The target was the formyl transferase N-terminal domain-containing protein.

Target sequence: MDFRIQPFAQKTRVLLMVSKIGHCLNDLLYRMKAGQLAIEVPLIVSNHPDFEPLAASYGIPFFHLPILSPVLCDALPGRIINIHHSFLPSFKGARPYHQAYDRGVKIIGATAHFATVDLDEGPIIEQQVSRVNHGMDPKDLTVAGSNTECLTLATAVKWYSERRVFLNGIKTVVFS

Starting minibinder sequence: MRLRIYGKDGRPYLEVGDRVFPIKDEDSRELYRRFYGVDPEDLDDLDYEFPDNTVIVIVDRDQSFEWEEV

Folding the sequences together gives this model.
């Protein structure tokens, strides 16, 4: 009987997928380099060239792939984490923070969840909220929303990397 | 379920489960030496299976699961 010792502290490997909006990409890479997340990023994948220079600055390979998201969701259940803006109430379509401004919301939010073929409806890992007020214009809301998205995604990745996230049907149990 | 990068006929590929996607080679020279221990001239030696705890993180707010045409 062969006995092999496995390292307990082996870092979770993260493949980052990005299109044209890179605030969470930049935030995760910074947290990794600052030692705030125990992850390694061996690959950044995109359908656009926009973030190739950022990847190069971290010494991380950048691949241009035509990604078929439903195929990935079917192939890797519980292995794909997505970030989505979530408001109460929820807004759809372009420029969600401008819609939030027009509605006069008092809170904004973000949700990190496992991706399924039903967009925005996979098991939730982490949610964050930020209070906003009438003195904030759409640009201010966008900044607050982007910061909320970054923190929410980074927190979800942290818990996953620490093996604290467990699927329970349509939801998760997280030992935070 | 397999998540793997490998070389064949001088070209790199990404394998996800039973699906295979070609990688554009000119964007990846540093990857082969630094992360996978393979010089670009020797791509057929590339064969790296990602650990089972590897996760894909989609970092884009624009509902990144929409299908993009090739």
């Amino acid at each position: 009987m062969d006995f092999r010792i496995q390292p307990f502290a082996q870092k979770t490997r993260v493949l980052l997928m990005v299109s044209k909006i890179g605030h969470c990409l930049n935030d995760l890479l910074y947290r990794m380099k600052a030692g705030q997340l125990a992850i390694e990023v061996p690959l950044i994948v995109s359908n656009h060239p926009d973030f190739e220079p950022l990847a190069a600055s971290y010494g991380i390979p950048f691949f241009h792939l035509p990604i078929l998201s439903p195929v990935l969701c079917d192939a890797l259940p519980g292995r794909i984490i997505n970030i989505h803006h979530s408001f109460l109430p929820s807004f759809k379509g372009a420029r969600p923070y401008h819609q939030a401004y027009d509605r006069g919301v008092k809170i904004i939010g973000a949700t990190a969840h496992f991706a399924t073929v039903d967009l925005d409806e996979g098991p939730i890992i982490e949610q964050q909220v930020s209070r906003v007020n009438h003195g904030m214009d759409p640009k201010d809301l966008t900044v607050a929303g982007s910061n909320t998205e970054c923190l929410t995604l980074a927190t979800a990745v942290k818990w996953y990397s620490e093996r604290r996230v467990f699927l329970n049907g349509i939801k998760t149990v997280v030992f935070s | 379920m397999r998540l793997r990068i490998y070389g064949k006929d001088g070209r790199p590929y990404l394998e996800v489960g039973d699906r295979v996607f070609p990688i554009k080679d000119e964007d990846s020279r540093e990857l082969y030496r630094r992360f996978y221990g393979v010089d670009p001239e020797d791509l057929d030696d590339l064969d790296y299976e990602f650990p089972d705890n590897t996760v894909i993180v989609i970092v884009d707010r624009d509902q990144s699961f929409e299908w993009e045409e090739v």

Every structure and effect on binding described here was predicted by computer rather than measured.

Round 1 combined the binder replacements p.Met1Phe and p.Thr54Ser. Met1, in strand 1, had touched target Ala75 and Leu76, and Thr54, in strand 5, target Arg13 and Arg79. The predicted effect on binding was null, so the starting design remained the current lead. In a shifted pose, Phe1 retained only Leu76, while Ser54 preserved threonine's contacts, suggesting that the methyl group was dispensable.

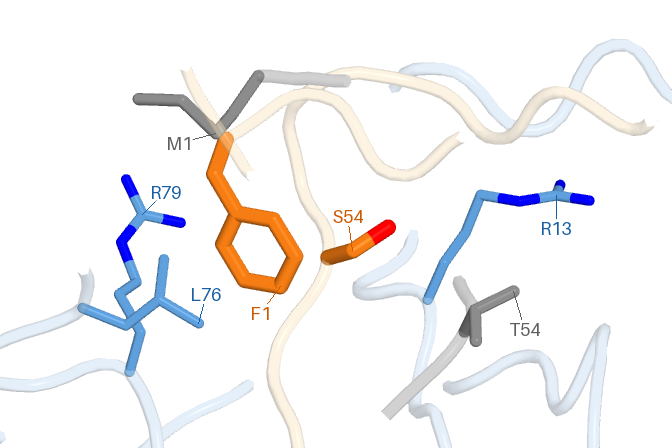
Replacements p.Met1Phe and p.Thr54Ser, with old side chains in gray, new ones in orange, and target Arg13, Leu76 and Arg79 in blue. Each close-up shows one of several predicted models, with close polar atoms joined by dashes; the text counts only contacts that most of the models share.

Round 2 introduced p.Tyr36Leu in the helix, p.Gln63Tyr in a loop and p.Glu68Asn in strand 6, where the original residues had at most grazed the target. Modelled association was on par with the current lead, which was retained. Tyr63 reached target Ser19, but Leu36 and Asn68 found no lasting partner, consistent with peripheral roles.

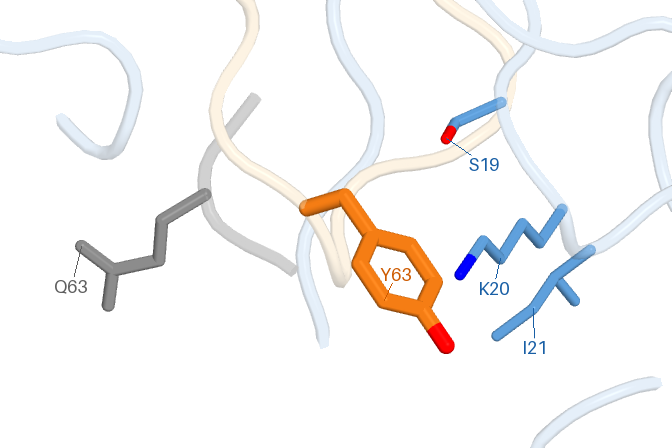
Replacement p.Gln63Tyr near target Ser19, Lys20 and Ile21.

Round 3 brought p.Ile5Tyr in strand 1, p.Phe50Ile in strand 4 and p.Arg61Lys in a loop. Ile5 had brushed target Phe63, Phe50 had rested on target Leu15 and Pro42, and Arg61 had engaged target Ile21, Ser146 and Glu149. Here the replacements raised predicted binding, and the variant became the current lead. The binder repositioned, with Tyr5 against target Phe63, Leu65 and Pro66 and Ile50 making little contact. Lys61 met target Leu119 and formed a salt bridge with Asp120. An aromatic ring covering a nonpolar patch may have helped, although no replacement was tested alone.

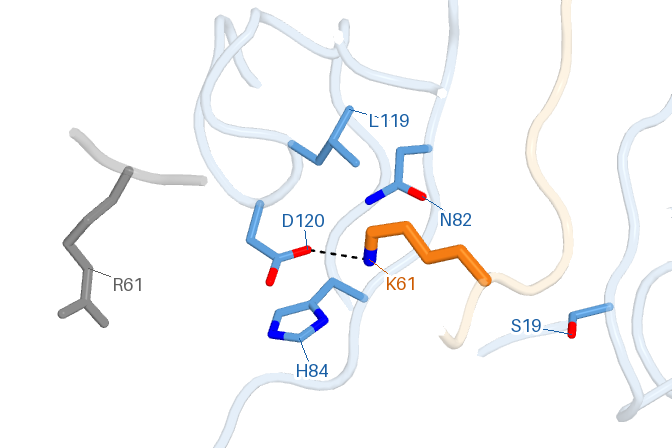
Replacement p.Arg61Lys near target His84, Leu119 and Asp120.

Round 4 tested p.Tyr32Ala in the helix, p.Val55Asp in strand 5 and p.Ser64Val in a loop. On the target, Tyr32 had touched Pro66, Ser64 had skimmed Ile67, and Val55 had nestled among Val14, Arg79, Ile81 and Tyr160. In the model, this mutant looked like a wash and was set aside. Ala32 lost contact, and Val64 met target Leu119. Asp55 kept its backbone pairing and made a salt bridge to target Arg79 and a hydrogen bond to Tyr160, perhaps offsetting lost hydrophobic packing.

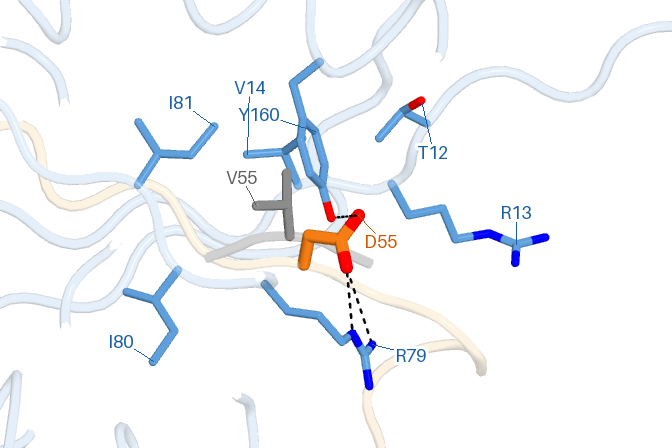
Replacement p.Val55Asp among target Val14, Arg79, Ile81 and Tyr160.

Round 5 paired p.Pro22Arg in strand 3 with p.Pro51Glu in a loop. Pro22 had lacked a stable partner, while the Pro51 backbone had hydrogen-bonded to target Arg79. The computed effect on binding was strongly favorable, and both replacements were carried forward. Neither position changed partners, so their own contacts did not explain the gain. Elsewhere, binder Asp44 engaged target Phe63 and His64. Removing the rigid prolines may have let the backbone settle more comfortably.

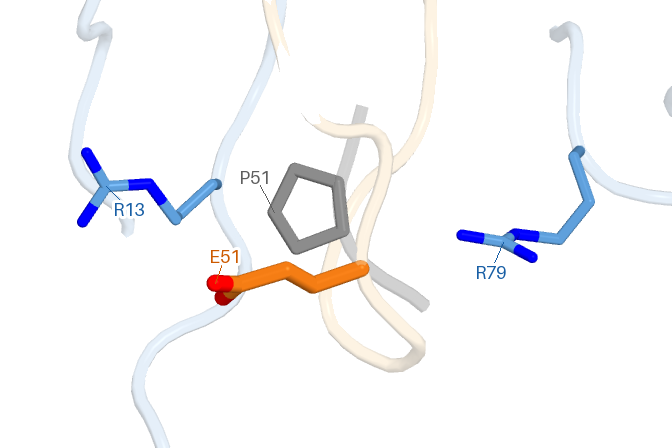
Replacement p.Pro51Glu beside target Arg13 and Arg79.

Round 6 combined the loop replacements p.Asp44Ile and p.Asp52Trp with p.Val55Tyr. Asp44 had hydrogen-bonded to the backbone of target His64, Asp52 had grazed target Arg79, and Val55 had packed against target Val14, Arg79, Ile81 and Tyr160. Predicted association was disfavored relative to the current lead. Ile44 lost the His64 bonds, Trp52 reached target Arg4, and Tyr55 gave up Val14 and Ile81 while hydrogen-bonding to Tyr160. The added aromatic bulk may have fitted poorly, but the cause was not isolated.

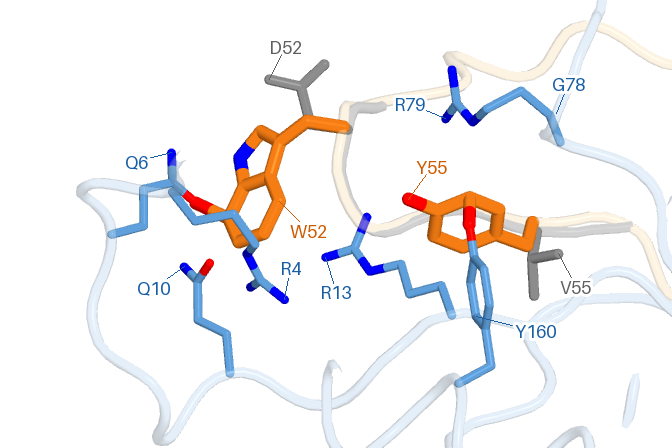
Replacements p.Val55Tyr and p.Asp52Trp with target Arg4, Arg79 and Tyr160.

Round 7 tried p.Asp44Asn, p.Ile58Val and p.Asp60Gly. Asp44 had held target Phe63 and His64, Ile58 in strand 5 had touched target Leu68 and Ile80, and Asp60, in the following loop, had bonded to the target backbone from Ser19 to Ile21. Here predicted binding held steady, and the current lead stayed. Val58 kept Leu68 and met target Asn82, whereas Asn44 and Gly60 made only glancing contact. Apparently neither aspartate's hydrogen bonds were essential in this combination.

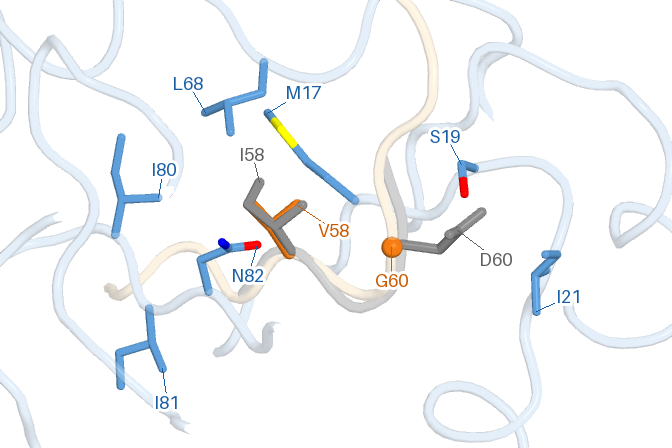
Replacements p.Ile58Val and p.Asp60Gly with target Ser19, Leu68, Ile80 and Asn82.

Round 8 joined p.Tyr5Phe with p.Val57Asn. Tyr5 had lain against target Leu65 and Pro66, and Val57, in strand 5, against target Val14, Leu16, Leu153 and Val157. The mutant looked no better or worse in the prediction and was not kept. Phe5 preserved the ring's contacts. Asn57 left the hydrophobic cluster as the pose shifted, hydrogen-bonding to target Ser69, Asn82 and the Ile81 backbone. The tie probably reflected a different arrangement rather than tolerance of an amide in the original site.

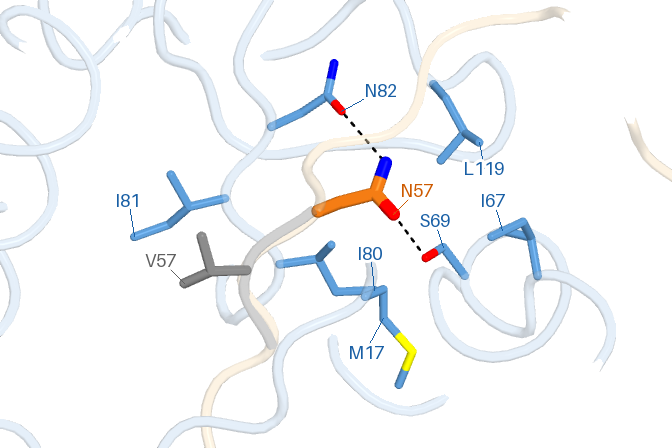
Replacement p.Val57Asn with target Ser69, Ile81 and Asn82.

Round 9 introduced p.Val16Met in strand 2 and p.Val59Met just beyond strand 5. Val16 had touched target Ala75, and Val59 target Val18, Cys24, Leu25 and Leu153. The expected effect on binding was null, leaving the current lead in place. Met16 added target Val71 and Leu72, and Met59 added target Leu16. Both sites accommodated longer nonpolar chains, though the cost of ordering flexible methionines may have cancelled the extra packing.

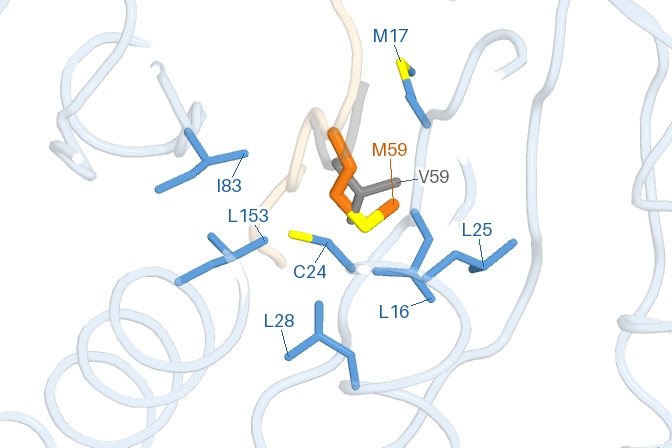
Replacement p.Val59Met among target Leu16, Cys24, Leu25 and Leu153.

Round 10 made the strand replacements p.Phe21Tyr, p.Thr54Ser and p.Trp67Tyr. On the target, Phe21 had contacted Val71, Thr54 had met Leu15 and Arg79, and Trp67 had covered Pro66 and Ser69. Computed association was about level with the current lead, which was retained. Tyr21 kept Val71, Ser54 lost Leu15, and Tyr67 lost Pro66, suggesting that the forfeited packing contributed little.

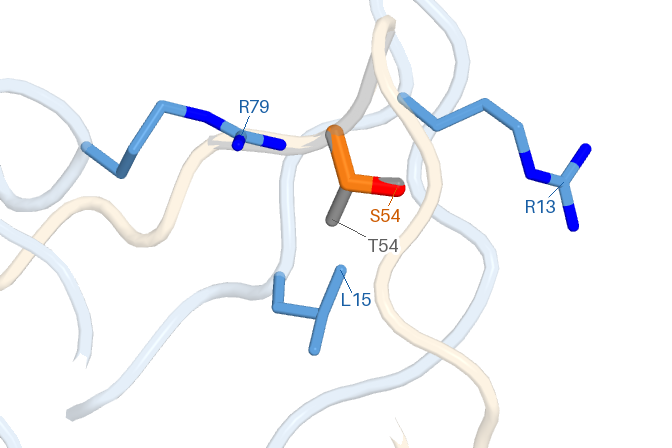
Replacement p.Thr54Ser beside target Arg13, Leu15 and Arg79.

Round 11 paired p.Ile58Phe with p.Gln63Val. Ile58 had rested against target Leu68 and Ile80, while Gln63 had no persistent partner. Here the replacements lowered predicted binding. Val63 stayed clear of the target, and Phe58 added target Met17, Ile67 and Asn82, but binder Trp67 lost target Pro66. The larger ring may have crowded the site despite touching more of it.

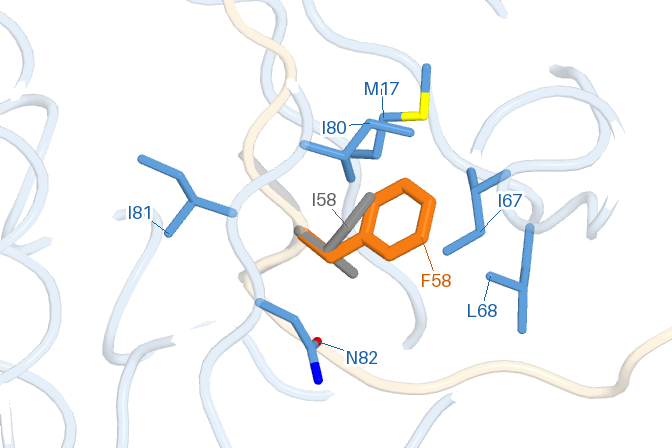
Replacement p.Ile58Phe among target Met17, Ile67, Leu68, Ile80 and Asn82.

Round 12 tested p.Met1Trp and p.Asp60Gln. Met1 had touched target Ala75 and Leu76, and Asp60 the target loop from Ser19 to Ile21. As modelled, the mutant looked like a step backward. Trp1 lost Ala75, while Gln60 reproduced the aspartate's contacts. Either larger side chain might have fitted less easily, but the contacts offered no clear explanation.

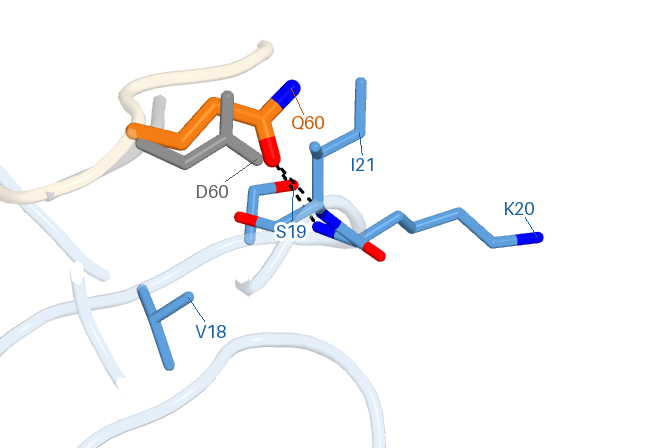
Replacement p.Asp60Gln beside target Ser19, Lys20 and Ile21.

Round 13 combined p.Val16Leu and p.Lys61Gln. Val16 had touched target Ala75, while Lys61 had lain on target Leu68 and formed a salt bridge with Asp120. The predicted effect on binding was favorable, making this variant the current lead. Binder Leu16 reached Val71 and Leu72 on a target helix, and Gln61 touched target Ile67 and hydrogen-bonded to Ser69. Binder Leu14 also gained target Leu68 and Val71. Fuller coverage of this largely nonpolar stretch plausibly outweighed the lost salt bridge.

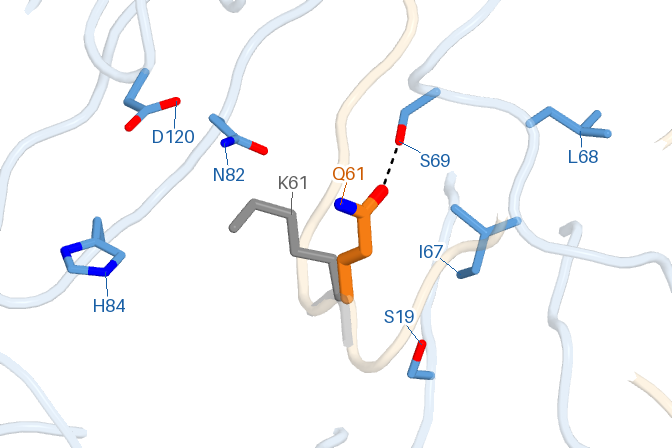
Replacement p.Lys61Gln with target Ile67, Ser69 and Asp120.

Round 14 made the loop replacements p.Asp60Glu and p.Asp62Asn. Asp60 had bonded to the target backbone from Ser19 to Ile21, and Asp62 to target Ser19, Asn47 and His48. Modelled association was disfavored relative to the current lead. Glu60 still held the target loop, but Asn62 retained only Ser19. The smaller hydrogen-bond network, or strain from the longer glutamate, could have accounted for the decline.

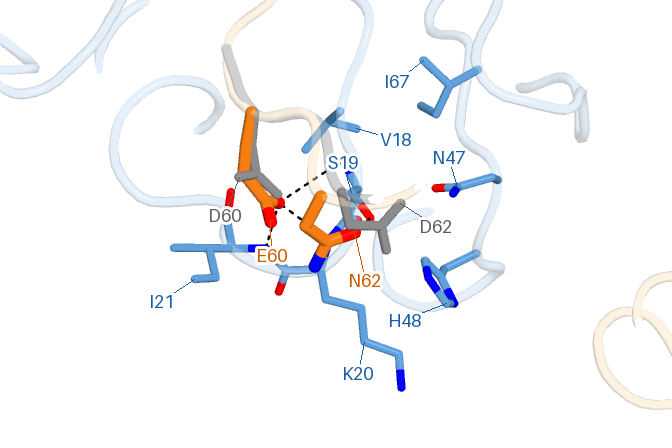
Replacements p.Asp60Glu and p.Asp62Asn near target Ser19, Ile21, Asn47 and His48.

Round 15 brought p.Asn53Gln, p.Ile58Met and p.Ser64Ile. Asn53, just before strand 5, had engaged target Gln10, Lys11 and Arg13, Ile58 had touched target Ile80, and Ser64 target Ile67. Here the combination reduced computed binding. Gln53 lost the hydrogen bond to the Lys11 backbone, Met58 gained no partner, and Ile64 moved to target Leu119. Longer side chains may have suited these sites poorly, though their effects could not be separated.

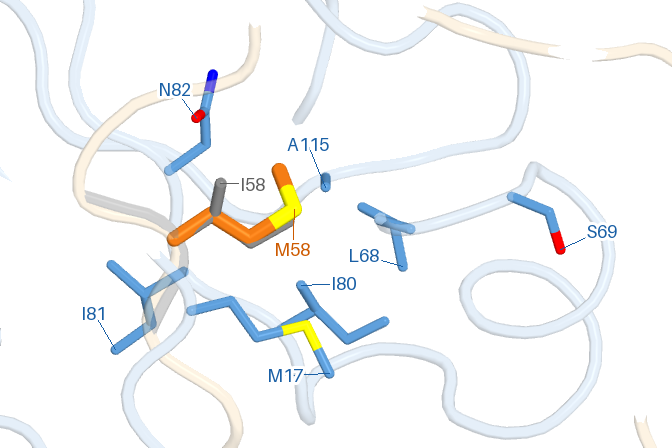
Replacement p.Ile58Met near target Ile80, Ile81 and Asn82.

The best design overall came from round 13, with predicted binding far better than that of the start. It carried p.Ile5Tyr, p.Val16Leu, p.Pro22Arg, p.Phe50Ile, p.Pro51Glu and, by way of lysine, p.Arg61Gln.

Final sequence: MRLRYYGKDGRPYLELGDRVFRIKDEDSRELYRRFYGVDPEDLDDLDYEIEDNTVIVIVDQDQSFEWEEV

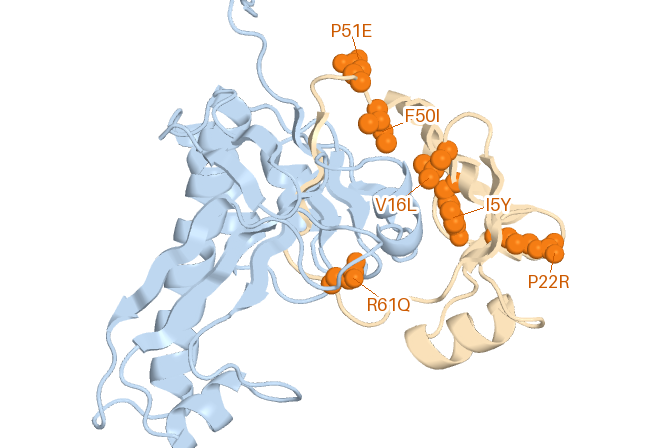
The final complex, with the target in pale blue, the binder in pale orange and side chains differing from the start as orange spheres.

Overall, the predictions favored a binder whose residues 53 to 59 paired with the target backbone along Arg13 to Met17 and Arg79 to Ile81, with nonpolar side chains at 55 to 59. They also favored an aromatic ring at binder position 5 against target Leu65 and Pro66, leucine at 16 against target Val71 and Leu72, glutamine at 61, and arginine and glutamate in place of prolines at 22 and 51. Short polar side chains at binder positions 53, 60 and 62 supplied hydrogen bonds to the target's loops, although glycine was tolerated at 60.

The changes to avoid, by the same predictions, were larger residues at binder positions 53, 58 and 60, aromatic bulk at 52 and 55 together, and loss of the aspartate at 62. Because replacements were always tested in groups, each of these preferences remained an inference.